# Substitutions in a minibinder against a Ralstonia DUF2247 protein

The target is a DUF2247 domain-containing protein from Ralstonia.

Target sequence: MIDHLFLKLSQRGQVDWGVILVGVSGIPRGEVLGAQFVRRFADDELSRLDVTDPVLGEVAELSLFEGEQLEDARKNVARICDLRSIDVERAKRKWRAVALEDLLSNVGGDPVYDLIALGEFWEDWGSATESPFVVQGVGNNLTPGDYYTERNLDETIKRHRDWLRGEFLELS

Starting binder: SKEDKKEIKKIIKAIIEIIVKKLKKQGDKEGKKEFRQLLKNFFKNGESVEEFMEKLAKLLEENVDEDFVKEIKKELSEIVN

Computed backbone of the complex, before any changes:
């Protein structure tokens, strides 16, 4: 799961050390980014670094990361993020965006199952400003019978896709 | 001088890239662990260039793969020249 989402971020050109930090710290459901992806990103960075860059040592160490020393790797990536003033909250938004895109690509069309899955997504990833998710009975008078319908699912999916389009635009 | 210090850092970065590449090709997990510790000592613990090079030489001597050591020495000679 996490590797697939990382590849989506990579294809969008959105990977930075903040994305690596969030990945090695773990995304919701306890998944941790694989060491091979950390090494590959560090290799590319090592080749491009100015020789005076204060992160040279950390990047060189991460190019040899094998997974057994995960906490040491987290500290090195966090140090790089601090030195480069990387916005870690923005990196979390990038992971959330590709995770939502993946969820929306896999909806089956069952209003009960799909609306529950979307609710669980927002519990896992946390609320967004102007979230596209509406909770049954919260700020509305929808009954369960009006909420768990194909019509409401279609409207909810459309709001999520529109929100996601805006999120990717802002994150670019 | 500032230019001399920058030139030394260029040499050190080139050495690091060469050693990293060879350690990955060789697949030696213990060698990777030892070199990561050399990097920590140099960049984080304030060890001198001389100490770094001495410990690197010892790591290379402990590697019984003569082709690996010979290739490293050749590449280092090319950098200096």
């Amino acid at each position: 799961m996490i590797d697939h989402l990382f590849l989506k971020l990579s294809q969008r050109g959105q990977v930075d050390w903040g994305v690596i930090l969030v990945g090695v710290s773990g995304i919701p459901r306890g998944e941790v980014l694989g060491a091979q992806f950390v090494r590959r990103f560090a290799d590319d960075e090592l080749s491009r670094l100015d020789v005076t860059d204060p992160v040279l040592g950390e990047v060189a160490e991460l190019s040899l990361f094998e997974g057994e020393q995960l906490e040491d790797a987290r500290k090195n990536v966090a140090r790089i993020c601090d030195l480069r003033s990387i916005d870690v909250e923005r990196a979390k938004r990038k992971w959330r965006a590709v995770a939502l895109e993946d969820l929306l690509s896999n909806v089956g069309g069952d209003p009960v199952y799909d609306l529950i899955a979307l609710g669980e997504f927002w519990e896992d990833w946390g609320s967004a400003t102007e979230s596209p998710f509406v909770v049954q009975g919260v700020g509305n008078n929808l009954t369960p019978g009006d909420y768990y319908t194909e019509r409401n699912l279609d409207e909810t999916i459309k709001r999520h896709r529109d929100w996601l389009r805006g999120e990717f635009l802002e994150l670019s | 001088s500032k230019e001399d210090k920058k030139e030394i850092k260029k040499i050190i970065k080139a050495i690091i890239e060469i050693i990293v590449k060879k350690l990955k090709k060789q697949g030696d997990k213990e060698g990777k662990k030892e070199f990561r510790q050399l990097l920590k000592n140099f960049f984080k613990n304030g060890e001198s260039v001389e100490e770094f090079m001495e410990k690197l030489a010892k790591l290379l001597e402990e590697n019984v793969d003569e082709d690996f050591v010979k290739e490293i020495k050749k590449e280092l000679s090319e950098i200096v020249n």

Every structure and binding effect described here is a computed prediction, not a measurement.

## The Val51 loop and the acidic patch

The first design is K10I/K44R. Binder Lys10, in helix 1, packs against target Val51, while Lys44, in helix 2, lies against target Glu58, pairs with Glu61 and hydrogen-bonds to Asn76. The variant looks like a better binder than the starting design in the prediction, so it becomes the reference, the best design so far, on which later substitutions are made.

Ile10 stays on Val51, and Arg44 keeps the Asn76 bond while moving its salt bridge to Glu58. A branched hydrocarbon suits valine and arginine suits carboxylates, so either could be helping.

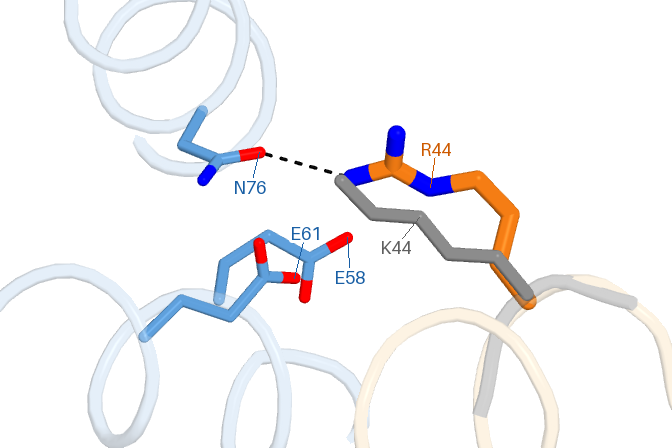
K44R beside target Glu58, Glu61 and Asn76, with the old side chain gray, the new one orange and target residues blue. These views use one predicted model apiece and draw its polar contacts as dashes; only those that persist from model to model count as bonds in the text.

K9I/K40N changes binder Lys9, also on target Val51, and Lys40, which bridges to target Glu61 and Asp72. Built from the reference, it is predicted to be much the weaker binder. No reliable bound arrangement emerges. Short, neutral asparagine cannot replace those salt bridges, though Ile9 may share the blame.

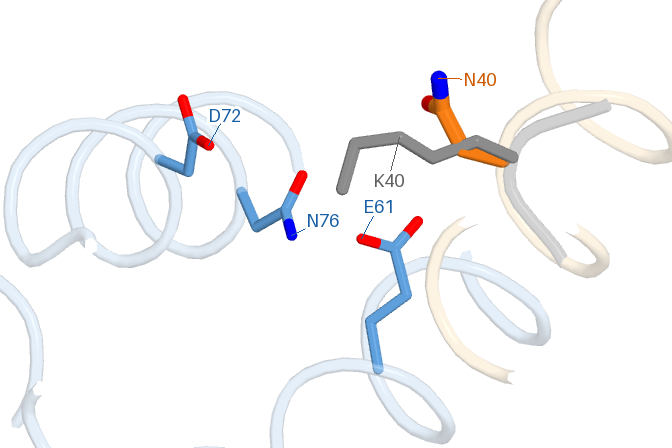
K40N with target Glu61, Asp72 and Asn76.

## Helix 1 along Leu46 and Asp43

K9Q/E17Y replaces binder Lys9 on target Val51 and Glu17 on target Leu46. This variant is a weaker binder than the reference in the model. Gln9 only grazes Val51 and Thr52, while Tyr17 covers Leu46 and Ser47. Some packing is gained elsewhere, but binder Lys13 and Arg36 lose their hydrogen bonds to the target backbone, suggesting an unhelpful shift in how the helices sit.

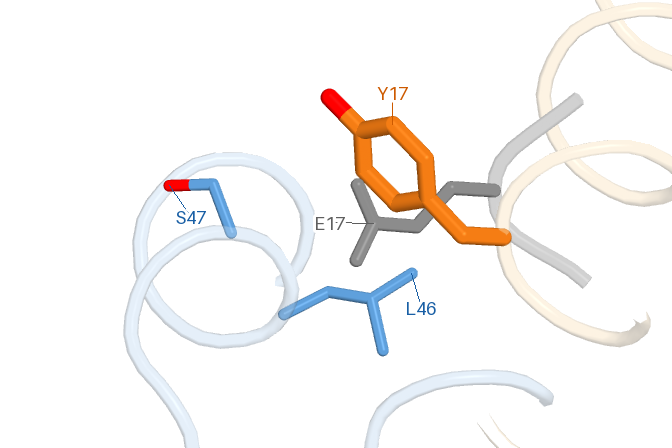
E17Y with target Leu46 and Ser47.

E17V/K24R alters the same Leu46 contact along with binder Lys24, which pairs with target Asp43, bonds to the Ser63 backbone and touches Leu64. Relative to the reference, it makes a poorer predicted binder. Val17 still meets Leu46, but Arg24 holds only Asp43, and binder Lys40 loses target Asp72. Keeping the charge at 24 may not be enough without lysine's fit.

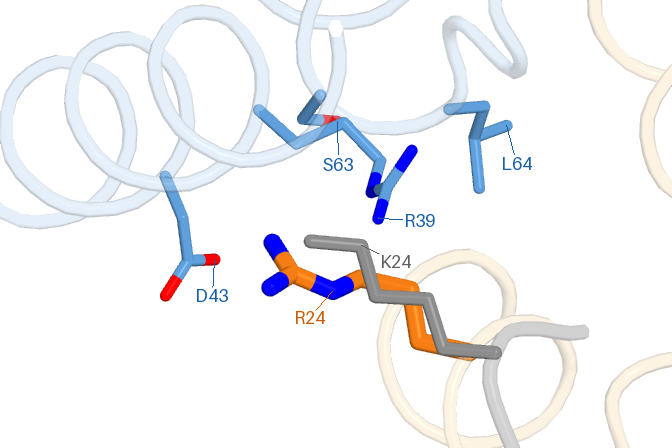
K24R among target Arg39, Asp43, Ser63 and Leu64.

## Around Leu64 and Ala60

In K33E/F35H, both in helix 2, binder Lys33 starts out brushing target Gln69 and Phe35 rests on target Leu64. The variant looks far worse than the reference as a predicted binder, and its placement is uncertain. Histidine is a more polar partner for leucine, and Glu33 adds negative charge near an acidic surface; either could hurt.

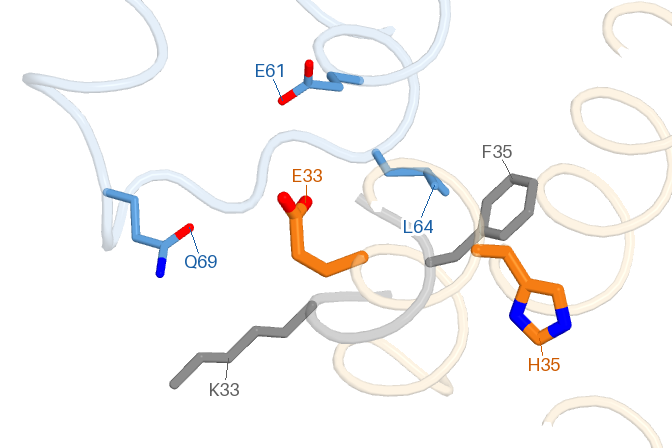
K33E/F35H overlaid on the reference pose, with target Glu61, Leu64 and Gln69.

K33E/L39E pairs that same substitution near Gln69 with one at binder Leu39, which lies on target Ala60 and Glu61. Made from the reference, it is computed to be much weaker, with no dependable docking. Glu39 would put a carboxylate against Glu61, a plausible repulsion. With Glu33 in both of these designs, however, its own cost is unknown.

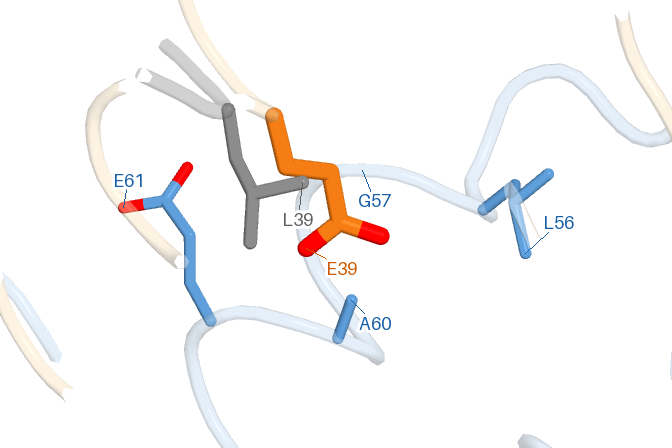
L39E overlaid on the reference pose, with target Leu56, Gly57, Ala60 and Glu61.

V20L/R36Y touches target Leu64 from both helices. Binder Val20 packs against it, and Arg36 bonds to its backbone and to target Gln69 while lying along Glu61. This variant is a far weaker predicted binder than the reference, and the model cannot place it confidently. Tyrosine lacks arginine's charge and multiple hydrogen-bond donors, and the larger Leu20 may crowd the site.

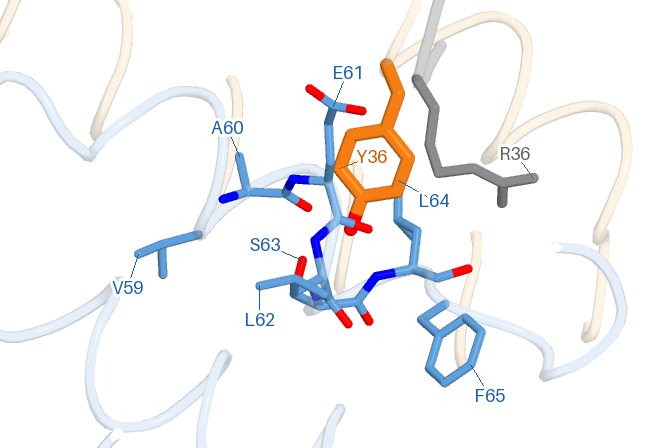
R36Y overlaid on the reference pose, beside the target stretch from Val59 to Phe65.

E17V/F35W changes binder Glu17 on target Leu46 and Phe35 on target Leu64. Relative to the reference, it makes a much poorer binder in the prediction, without a settled pose. Val17 still allowed docking alongside Arg24, so suspicion falls on tryptophan's bulk, although this is not a clean test.

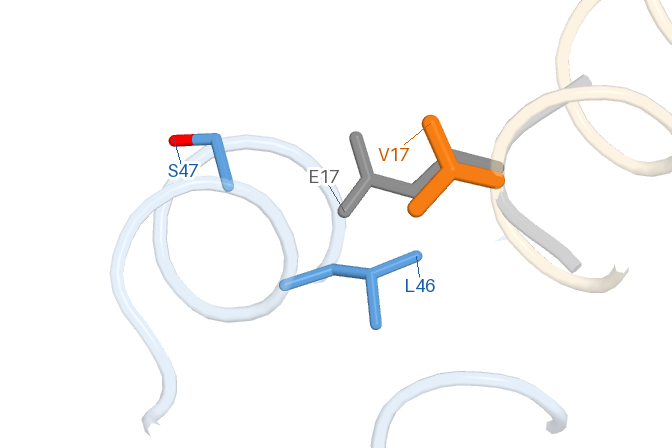
E17V with target Leu46 and Ser47.

## The acidic surface and Leu56

K32A/R44M replaces two basic residues in binder helix 2. Lys32 touches target Leu64 and pairs with Glu66, and Arg44 engages target Glu58 and Asn76. The variant looks like a far worse binder than the reference in the model, which finds no convincing complex. Neither replacement can form a salt bridge, so helix 2 probably loses its hold at both ends.

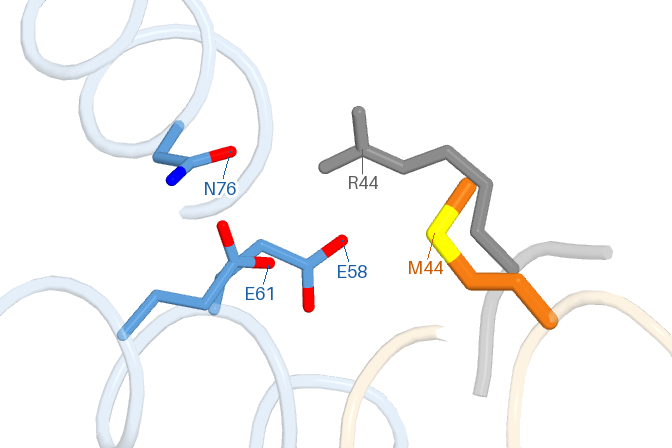
R44M overlaid on the reference pose, with target Glu58, Glu61 and Asn76.

K40R/F43Y changes binder Lys40, the partner of target Glu61 and Asp72, and Phe43, which covers target Leu56 and Gly57. Built from the reference, it is predicted to be neither stronger nor weaker, and the reference stays. Arg40 keeps Glu61 but loses Asp72, while Tyr43 packs as phenylalanine did. Both may be neutral, or a loss may offset a gain.

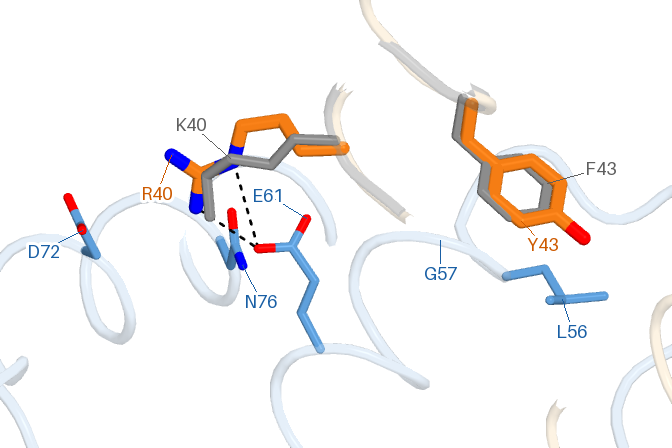
K40R/F43Y with target Leu56, Gly57, Glu61, Asp72 and Asn76.

K13R/F43W enlarges that same ring and binder Lys13, which bonds to the target's Leu46 backbone and lies across Leu49, Val51 and Leu56. This variant is computed to be a far weaker binder than the reference, with no trustworthy pose. Both original side chains meet Leu56, so there may be too little room for a guanidinium, an indole or both.

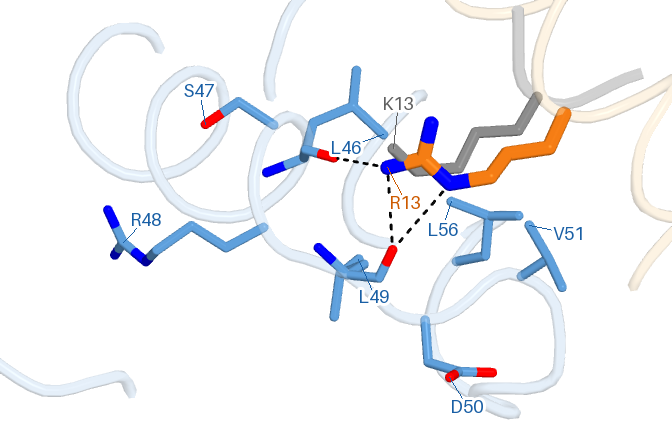
K13R beside the target stretch from Leu46 to Val51, and Leu56.

K29E/K40Y replaces binder Lys29, which touches target Glu66 and pairs with Glu68, and Lys40, which bridges to Glu61 and Asp72. Relative to the reference, it makes a much poorer predicted binder. Glu29 now sits near the like-charged Glu66, Tyr40 hardly reaches Glu61, and binder Leu23 slips off target Leu64. Trading attraction for repulsion is a likely cause.

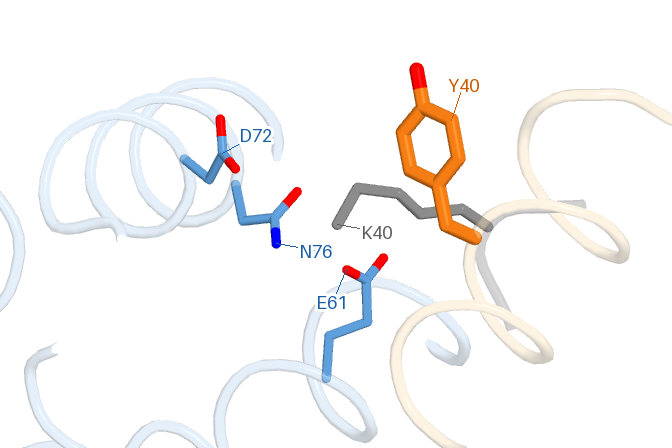
K40Y with target Glu61, Asp72 and Asn76.

## The middle of the interface

F35Q/R36P changes binder Phe35, on target Leu64, and Arg36, bonded to the Leu64 backbone and Gln69. The variant looks far worse than the reference for predicted binding, and has no well-defined placement. Glutamine gives up the aromatic packing, while proline removes arginine's hydrogen bonds and probably disrupts helix 2.

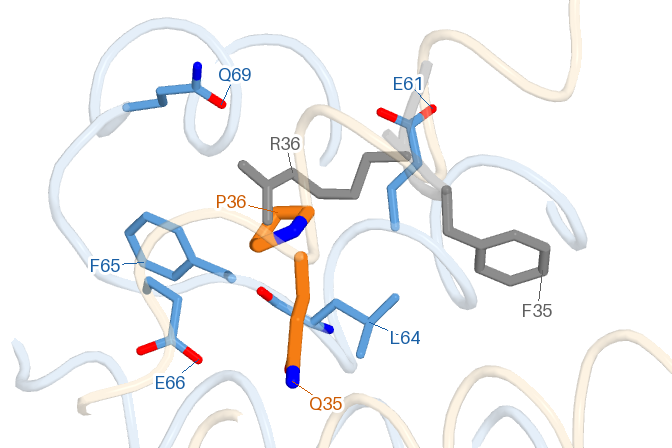
F35Q/R36P overlaid on the reference pose, with target Glu61, Leu64, Phe65, Glu66 and Gln69.

K32E/L39V alters binder Lys32, paired with target Glu66, and Leu39, on target Ala60 and Glu61. Derived from the reference, it is expected to be much the weaker binder, and it does not dock reliably. Glu32 would repel its former partner, and valine may be too short to cover Ala60.

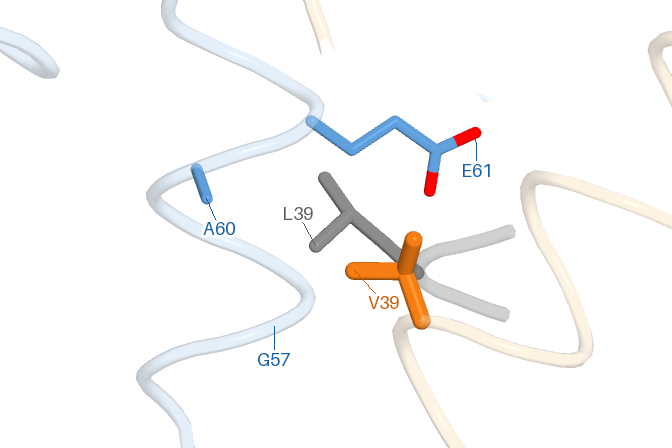
L39V with target Gly57, Ala60 and Glu61.

E17G/K40M replaces binder Glu17 on target Leu46 and Lys40 at target Glu61 and Asp72. This variant is a far weaker binder than the reference in the calculation, with its position unresolved. Glycine removes packing and favors helices poorly. Methionine has roughly lysine's shape without the charge, and every neutral residue tried at 40 has come with a large predicted loss, though never alone.

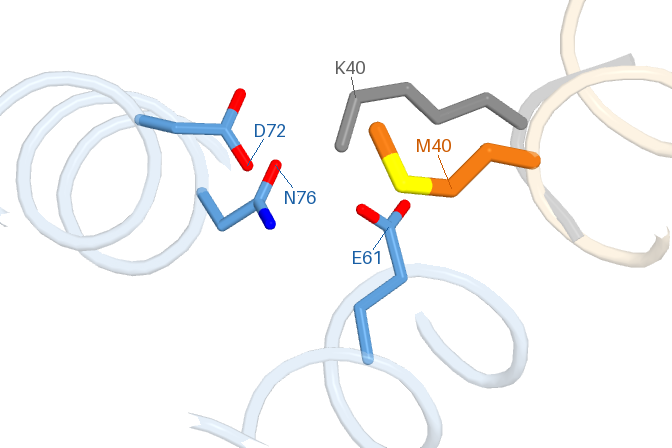
K40M overlaid on the reference pose, with target Glu61, Asp72 and Asn76.

L23G/L39I changes two binder leucines, Leu23 against target Leu64 and Leu39 against target Ala60 and Glu61. Relative to the reference, it makes a much poorer modelled binder, and no clear complex results. Gly23 probably leaves a gap and loosens helix 1. Isoleucine, like valine, branches close to the backbone and may fit position 39 badly.

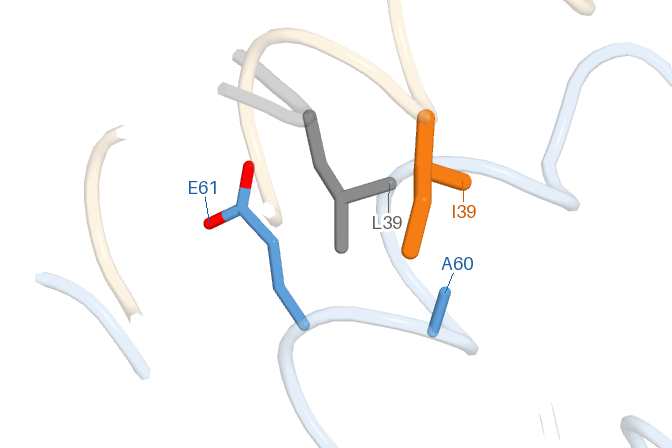
L39I with target Ala60 and Glu61.

## The edges of the interface

E17K/K29V changes binder Glu17 on target Leu46 and Lys29 beside the target's Glu66 and Glu68. The variant looks like a far worse binder than the reference in the prediction. Lys17 still packs against Leu46, but Val29 makes no lasting contact. The lost salt bridge may matter, though the contacts alone do not explain so large a drop.

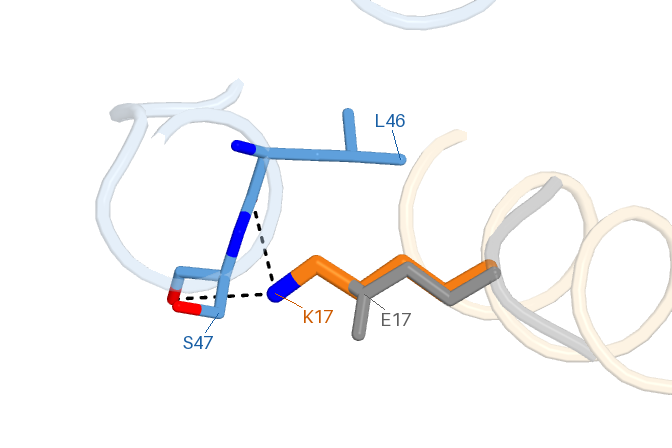
E17K with target Leu46 and Ser47.

K6M/F43Y replaces binder Lys6, which has no consistent target contact in the reference, and Phe43 on target Leu56 and Gly57. Built from the reference, it is the stronger predicted binder and takes its place. Met6 reaches target Thr52, and Tyr43 keeps the ring's contacts. The added nonpolar packing is an appealing explanation, but Tyr43 could also contribute, with its benefit masked earlier by Arg40.

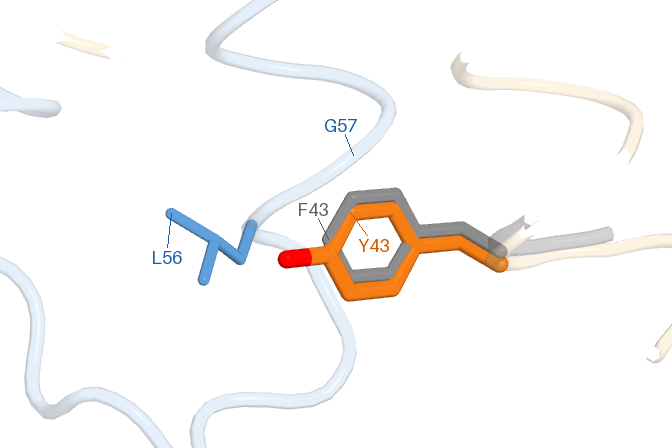
F43Y with target Leu56 and Gly57.

The best design overall carries K6M/K10I/F43Y/K44R and is predicted to bind far better than the start, with a confidently modelled interface.

Final binder: SKEDKMEIKIIIKAIIEIIVKKLKKQGDKEGKKEFRQLLKNFYRNGESVEEFMEKLAKLLEENVDEDFVKEIKKELSEIVN

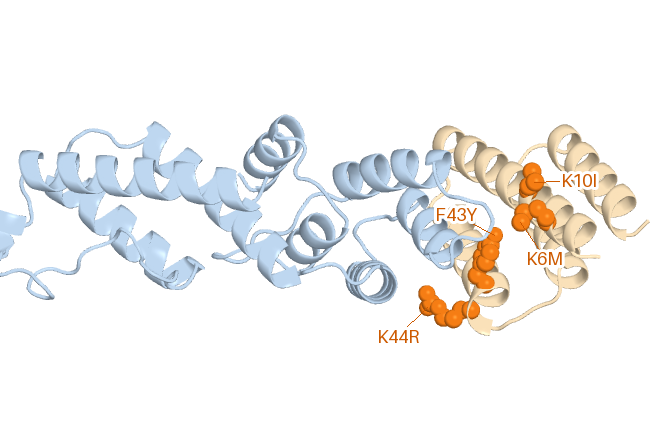
The final complex, with the target pale blue, the binder pale orange and side chains that differ from the start as orange spheres.

## What this target wants

The predictions favor positive side chains along the target's acidic surface: binder Lys24 for target Asp43, Lys29 for Glu68, Lys32 for Glu66, Lys40 for Glu61 and Asp72, and Arg44 for Glu58. Binder Lys13 and Arg36 add hydrogen bonds to the target backbone.

They also favor closely fitted nonpolar packing: binder Val20, Leu23 and Phe35 around target Leu64, Leu39 on Ala60, and tyrosine or phenylalanine at 43 over Leu56 and Gly57. The target's Val51 and Thr52 loop accommodates binder Ile10 and Met6, and no design improves on Lys9 or Glu17.

The predictions argue against removing or reversing helix 2's positive charges, putting glycine or proline in the contact helices, and using tryptophan at 35 or 43. Because every design changes two positions, these preferences are inferred from pairs, and none is established for a single substitution.